Mutating a nanobody against a bacterial protein kinase

The starting design is a nanobody that sits against helices and a nearby loop of its target, a serine/threonine protein kinase from Pseudomonadota. Structures and binding outcomes here both come from computation, not measurement. Residues are numbered sequentially along each chain, not by an antibody scheme.

Target: MVSAASHWGDWRDAPGLDPQAHQPVEEAIRHVGRQMAEFGQSPQHYGLIHADLRLTNLLLHRGETRVIDFDDCGMGWYLHDLAAAISFVEHHASAPQWIENWLRGYEQVAHISDRELAIVPAMLIQRRIQLTAWVGSHRETEMARSLGDAWSSDTVRLCQRYLAGAALPVGV

Starting design: QVQLVESGGGLVQAEGSLRLSCLVSGDGFDFLALGWYRQAPGKQREFVARILYAGSTKYADSVRGRFTISKDNSKKTLYLQMGSLQPEDTAVYYCRLVSYTQYWGQGTQVTVSS

Co-folded model of the target and the binder:
């Protein structure tokens, strides 16, 4: 799923991403691939997911939250939906709190193993790189333009933090 | 490399209290999840408590209401405050850092006398 030529495009095409910054992203992709292959696809942590469970696909009415846009549903790791939930804002200072709120909600209905918790960093980086490819192929959209060039630089920083062993390569 | 060093174990009377500490040294204290596990003689290691990066906690049912997990980021230390201790709490208590690489402490013995 996280490759140079993903379904949504090539992350190298993202605006503001200098060629000299490619090496950290390329290395992060390799590390993510190795960790996900080792993590595996057992039914305990792999199955049917929404795959695009981000804020714009949530409706809020009188304190109740409803999920929409199941067009991307498919087989995947359950924690990919966590990574999707903070799409585009992984660099935000509140991202750690948002991740914990998601995990707390999820644990009301399902168990999260230590192996699953340990893979969260890789899932976040995988999603961020996928979004970076999307931004590169959707430059003319209001969404992509609103992110600005610093967003791509933040992707590189997050990859560098992941490679340095940061347990939560989000926020500051 | 990361090292985890537990301390604070010992012998305590039933209904007593202990506070365990785990000093995290090495490449930082910046982990998604830190936790305590225990292993009683002849039993498998079992979950006790976990604290997430931003402070959310989870407890095993057997210790809920009696134990409190906490951390101090500035001291790079994980704590387990154990109250209302019972003989069945007797075990070696292990500190754990939840990451891709598995990091465990060496353990600290807690013995609760009746």
């Amino acid at each position: 799923m996280v490759s140079a030529a993903s379904h949504w495009g090539d992350w190298r095409d993202a605006p503001g991403l200098d060629p000299q910054a490619h090496q950290p992203v390329e290395e992060a992709i390799r590390h993510v691939g190795r960790q996900m292959a080792e993590f595996g696809q057992s039914p305990q942590h792999y199955g049917l997911i929404h795959a695009d469970l981000r804020l714009t696909n949530l409706l809020l009415h009188r304190g109740e939250t409803r999920v929409i846009d199941f067009d991307d549903c498919g087989m995947g790791w359950y924690l990919h939906d966590l990574a999707a939930a903070i799409s585009f804002v992984e660099h935000h200072a509140s991202a750690p709190q948002w991740i914990e709120n998601w995990l707390r909600g999820y644990e009301q209905v399902a168990h999260i193993s230590d192996r699953e918790l340990a893979i969260v960093p890789a899932m976040l980086i995988q999603r961020r790189i996928q979004l970076t490819a999307w931004v590169g192929s959707h430059r003319e959209t209001e969404m992509a333009r609103s992110l600005g060039d610093a967003w791509s630089s933040d992707t590189v920083r997050l990859c560098q933090r992941y490679l340095a062993g940061a347990a939560l390569p989000v926020g500051v | 490399q990361v090292q985890l060093v537990e301390s604070g174990g010992g012998l305590v009377q039933a209904e007593g209290s202990l506070r365990l500490s785990c000093l995290v040294s090495g490449d930082g204290f910046d982990f998604l999840a830190l936790g305590w596990y225990r292993q009683a003689p002849g039993k498998q290691r079992e979950f006790v408590a976990r604290i997430l990066y931003a402070g959310s906690t989870k407890y095993a049912d057997s210790v809920r209401g009696r134990f409190t997990i906490s951390k101090d980021n500035s001291k790079k230390t994980l704590y387990l405050q154990m109250g209302s201790l019972q003989p069945e709490d007797t075990a070696v208590y292990y500190c754990r850092l939840v990451s891709y690489t598995q990091y465990w402490g060496q353990g600290t013995q807690v013995t609760v006398s009746s």

The binder's CDR2 loop lies along the target helix bearing Glu100, Arg104 and Glu107. CDR1 touches the target's Leu117, Val120, Ala167 and Leu168, while CDR3 and framework Tyr37 meet its Asp114. Each mutant is built from, and compared with, the reference: the best design so far, initially the starting design.

What happens with L52A, in CDR2?

Result: The mutation is predicted to be very harmful. The binder's Leu52 rests against the target's Glu100 and Leu103, and with alanine the binder cannot be placed reliably. A methyl group is probably too small to fill that space.

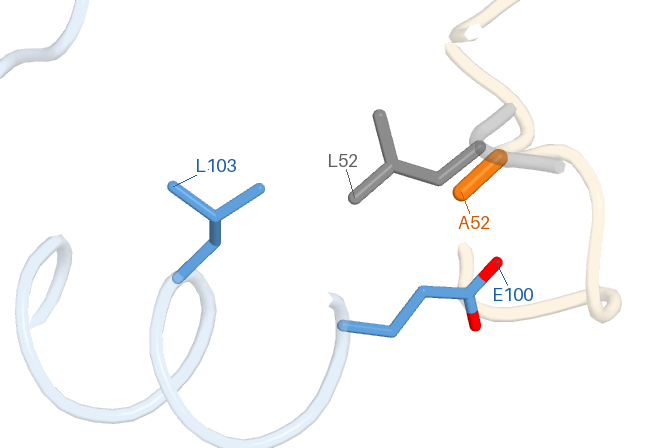
L52A beside the target's Glu100 and Leu103, with the old side chain gray, the new one orange and target residues blue. These views use one predicted model apiece and draw its polar contacts as dashes; only those that persist from model to model count as bonds in the text.

How does Y53I/V98Y, spanning CDR2 and CDR3, fare?

Result: Together these mutations are predicted to be strongly harmful. The binder's Tyr53 touches the target's Pro96 and Leu168, but isoleucine reaches only Pro96. At binder position 98, tyrosine keeps valine's contacts with the target's Asp114 and Leu117 but loses Ala118. Either loss could matter, and this mutant cannot separate them.

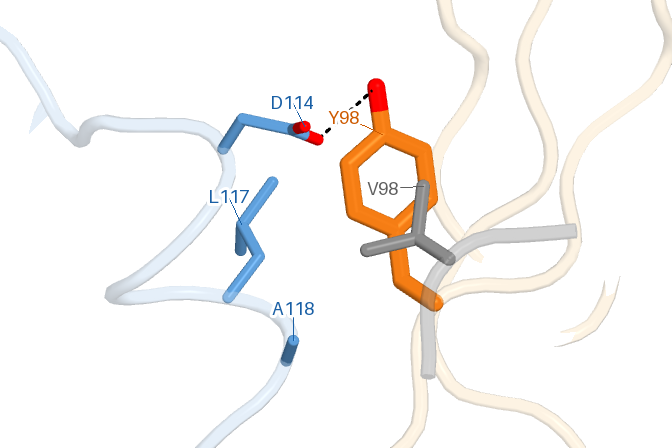
V98Y with the target's Asp114, Leu117 and Ala118.

What does A54P do to CDR2?

Result: It is predicted to be severely harmful. The binder's Ala54 contacts the target's Gln97 and Glu100, hydrogen bonding to Glu100 through its backbone. With proline, no dependable binding arrangement emerges. Proline lacks a backbone NH and restricts loop shape, and either could be the cause.

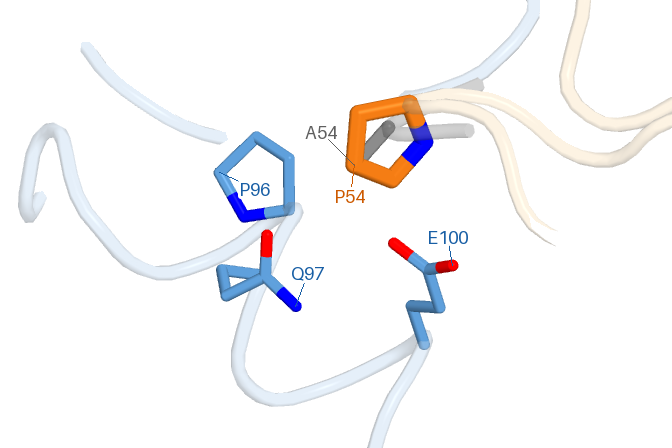
A54P near the target's Pro96, Gln97 and Glu100.

What about L32I/K58T, in CDR1 and CDR2?

Result: The pair is predicted to be helpful and becomes the reference. The binder's Leu32 touches the target's Leu117, Val120 and Leu168, whereas isoleucine keeps only Leu117. At binder position 58, a salt bridge to the target's Glu107 becomes a hydrogen bond. Meanwhile, the binder's Arg50 gains a salt bridge to the target's Asp114, a hydrogen bond to the Ile112 backbone and contact with Leu117. That fit may explain the gain, but neither mutation can take the credit from this comparison.

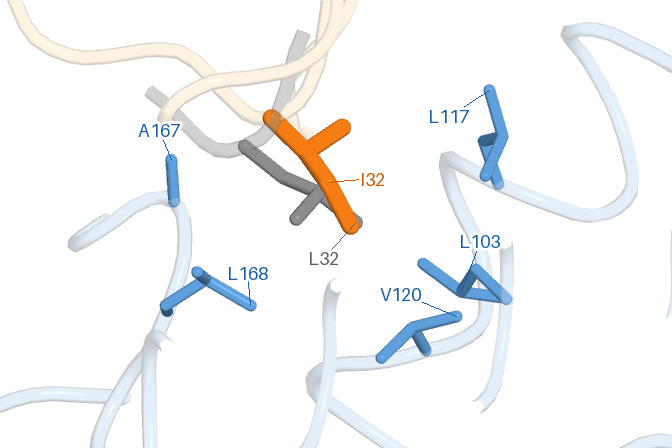
L32I among the target's Leu103, Leu117, Val120, Ala167 and Leu168.

What if I32L restores leucine while Thr58 stays?

Result: The reversal is predicted to be very harmful. Leucine regains the target's Val120 and Leu168, and the binder's Asp30 finds a salt bridge to the target's Arg161. However, Asp30 loses its hold on the target's Ala167, and the binder's Arg50 loses its bond to the Ile112 backbone. In this background, isoleucine seems to matter through how its neighbors sit.

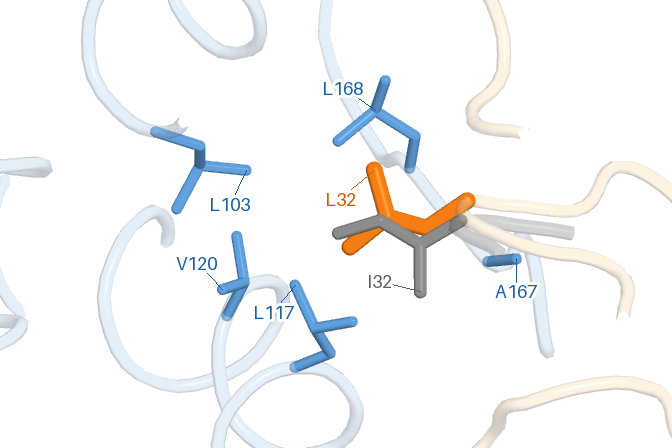
I32L with the target's Leu103, Leu117, Val120, Ala167 and Leu168.

How does CDR3 respond to Q102L?

Result: This mutant is predicted to be helpful, so Leu102 joins the reference. Glutamine touches the target's Ala118, and leucine adds Asp114. A nonpolar side chain plausibly covers this helix surface better. The binder's Tyr100 also trades contact with the target's Gln35 for Gly165.

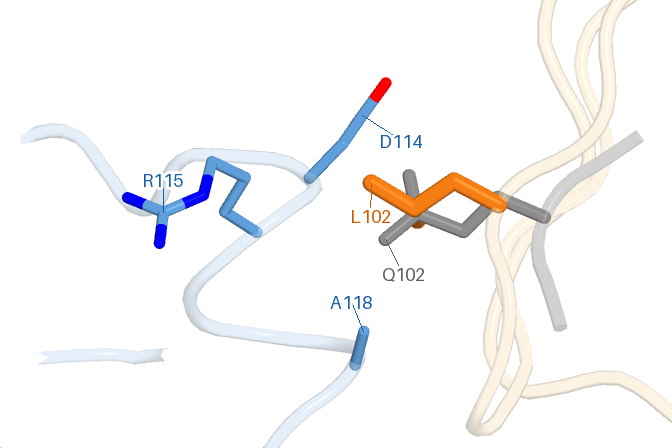
Q102L beside the target's Asp114, Arg115 and Ala118.

What follows from A54T, in CDR2?

Result: Threonine is predicted to be harmful. It keeps alanine's backbone bond to the target's Glu100 and adds hydrogen bonds to Gln97 and Glu100. Next door, the binder's Tyr53 loses its bonds to the target's Pro96 and Glu100 backbone. A side chain branching close to the backbone may suit this turn poorly, though the contacts do not establish that.

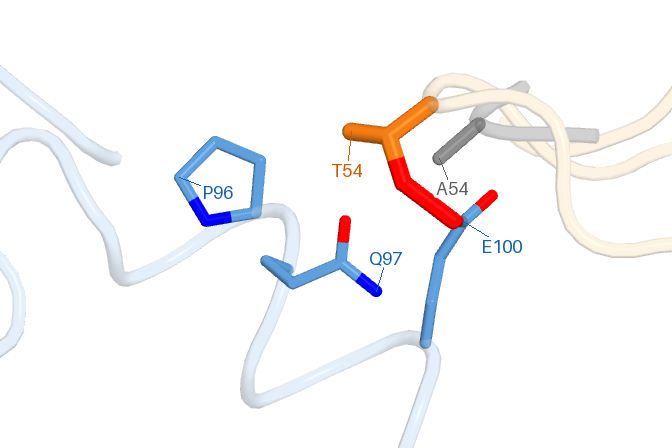
A54T near the target's Pro96, Gln97 and Glu100.

And Y53E, one residue earlier?

Result: The prediction is that glutamate is harmful. In the reference, the binder's Tyr53 lies against the target's Pro96, Glu100 and Leu168, and hydrogen bonds to the backbone of the first two. Glutamate only grazes Glu100. Losing the ring and placing one acid near another probably outweigh the binder's new Tyr100 contacts with the target's His31 and Gln35.

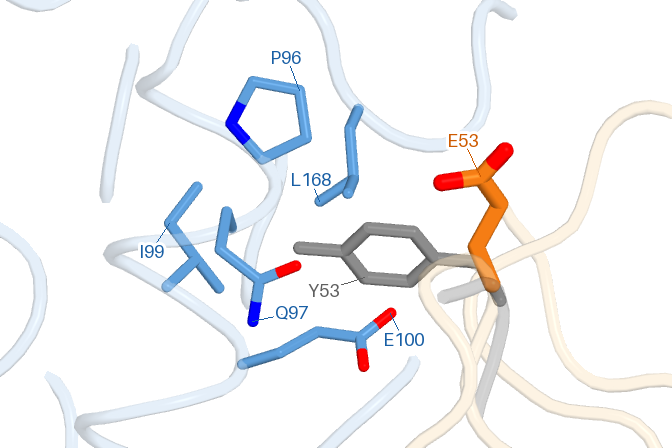
Y53E with the target's Pro96, Gln97, Ile99, Glu100 and Leu168.

What comes of Y100Q, in CDR3?

Result: Glutamine is predicted to be helpful and is carried into the reference. The binder's Tyr100 rests only on the target's Gly165. Glutamine also reaches Pro121 and Tyr162, and hydrogen bonds to the backbone of Tyr162 and Ala166. Its slim, flexible amide appears well suited to the exposed backbone where this target helix gives way to a loop.

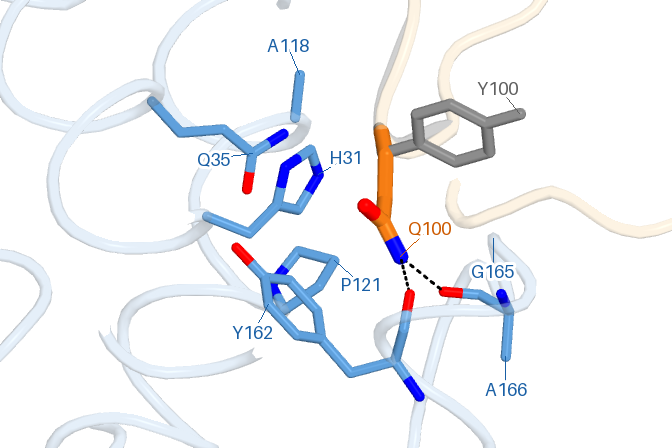
Y100Q with the target's His31, Gln35, Ala118, Pro121, Tyr162, Gly165 and Ala166.

How does D30F, in CDR1, compare?

Result: This exchange is predicted to be harmful. The binder's Asp30 sits against the target's Ala167 and hydrogen bonds to its backbone. Phenylalanine merely brushes Ala164, Gly165 and Ala167, so the lost polar anchor is a likely cause. The contacts of the binder's Tyr53 shift too.

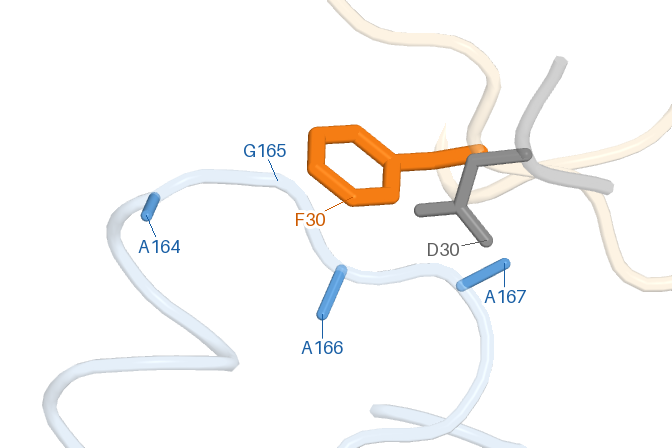
D30F beside the target's Ala164, Gly165, Ala166 and Ala167.

What about the neighboring F31L?

Result: It is predicted to be harmless, with no clear gain, and the reference stands. Both side chains only skim the target's Ala167, suggesting that this binder position contributes little directly.

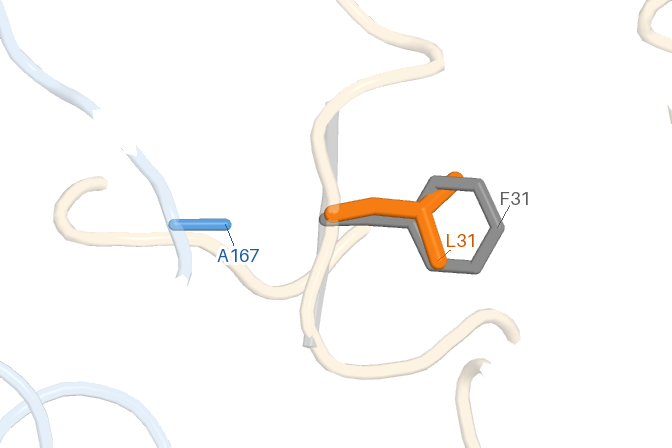
F31L next to the target's Ala167.

What does CDR2 make of A54H?

Result: Histidine is predicted to be harmless but no improvement, so Ala54 stays. It keeps the backbone bond to the target's Glu100, adds another hydrogen bond there and touches Pro96 and Gln97. The binder's Tyr53 loses the same hydrogen bonds as with threonine, though it now bonds to Glu100 through its own backbone. Neither those losses nor bulk alone, then, seems to explain threonine's penalty.

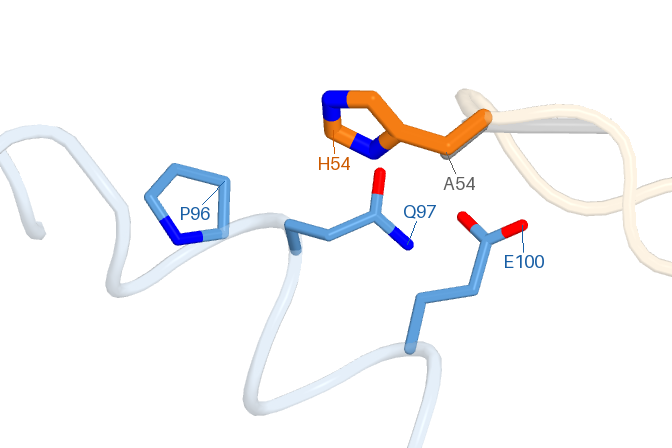
A54H near the target's Pro96, Gln97 and Glu100.

What does I32L do now that Gln100 and Leu102 are present?

Result: This time it is predicted to be harmless, and Ile32 is retained. Leucine exchanges the target's Leu117 for Pro121, Ala167 and Leu168, while the binder's Asp30 and Arg50 keep their contacts. The altered CDR3 may steady the interface, so that the same mutation costs less.

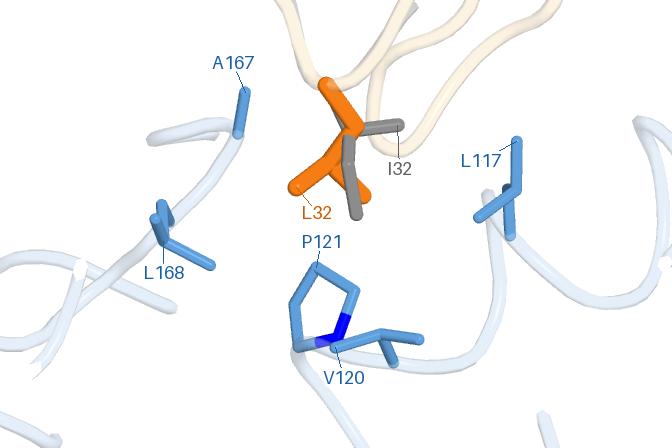
I32L among the target's Leu117, Val120, Pro121, Ala167 and Leu168.

How does S99T, in CDR3, fare?

Result: The added methyl group is predicted to be harmless, leaving the reference unchanged. Serine lightly touches the target's Ala118, Gly165 and Ala167, and threonine just the two alanines. Little seems to depend on either.

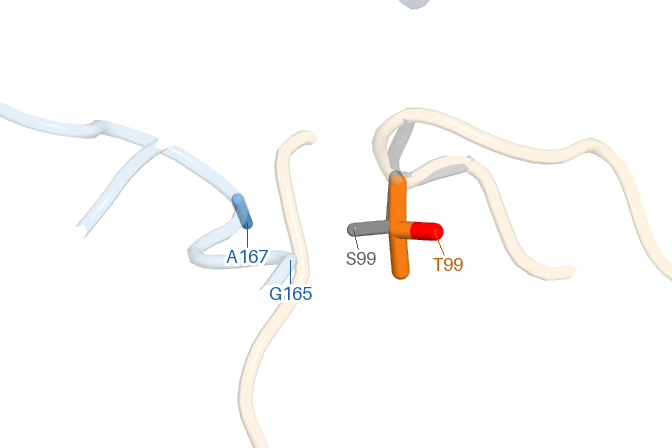
S99T beside the target's Gly165 and Ala167.

What happens with G55H, in CDR2?

Result: The mutation is predicted to be harmless without helping, and is not kept. Both residues bond to the target's Glu100 through their backbone, which probably makes the side chain secondary. The binder's Ala54 loses its packing against Glu100 at no evident cost.

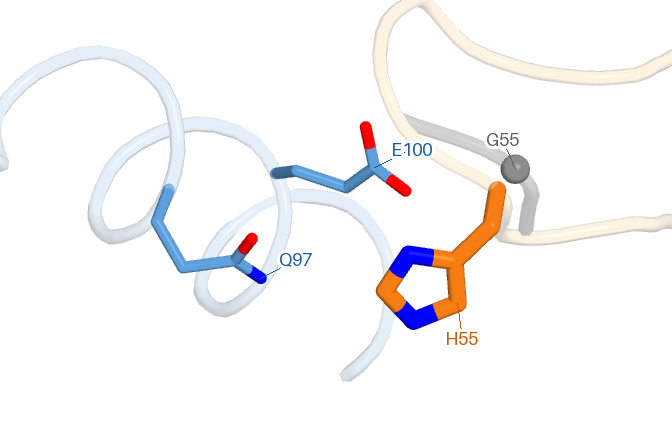
G55H near the target's Gln97 and Glu100.

The best design overall is L32I/K58T/Y100Q/Q102L. Its interface is modelled confidently, and it is predicted to bind far better than the starting design.

Final design: QVQLVESGGGLVQAEGSLRLSCLVSGDGFDFIALGWYRQAPGKQREFVARILYAGSTTYADSVRGRFTISKDNSKKTLYLQMGSLQPEDTAVYYCRLVSQTLYWGQGTQVTVSS

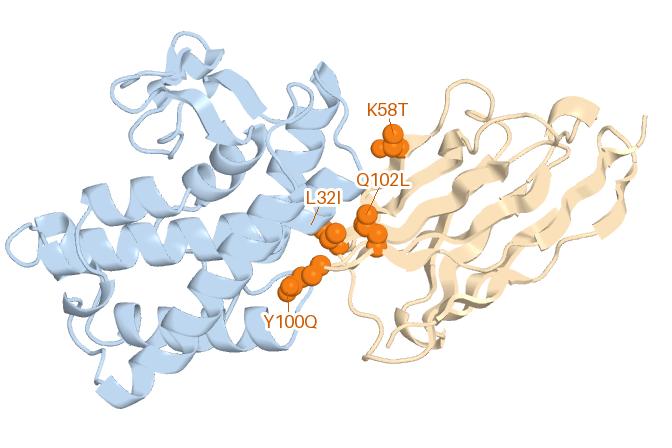
The final complex, with the target pale blue, the binder pale orange and side chains that differ from the start as orange spheres.

For this target, the predictions favor a CDR2 that surrounds the target's Glu100 with hydrogen bonds from binder positions 53 to 56. Leucine at 52 and tyrosine at 53 supply the packing, and alanine or histidine suits 54. The binder's Tyr37, Arg50 and Arg96 meet the target's Asp114, while Arg50 and Thr58 meet Glu107, although these residues are not tested singly.

Nonpolar Ile32, Val98 and Leu102 of the binder cover the target helix around Leu117 and Ala118. Toward the target's Tyr162 to Ala167, the predictions favor polar side chains that bond to backbone: aspartate at binder position 30 and glutamine at 100. Binder positions 31, 55 and 99 tolerate the substitutions tried, and leucine at 32 depends on its background. The predictions argue against alanine at 52, glutamate at 53, proline or threonine at 54, phenylalanine at 30, and the Y53I/V98Y pair.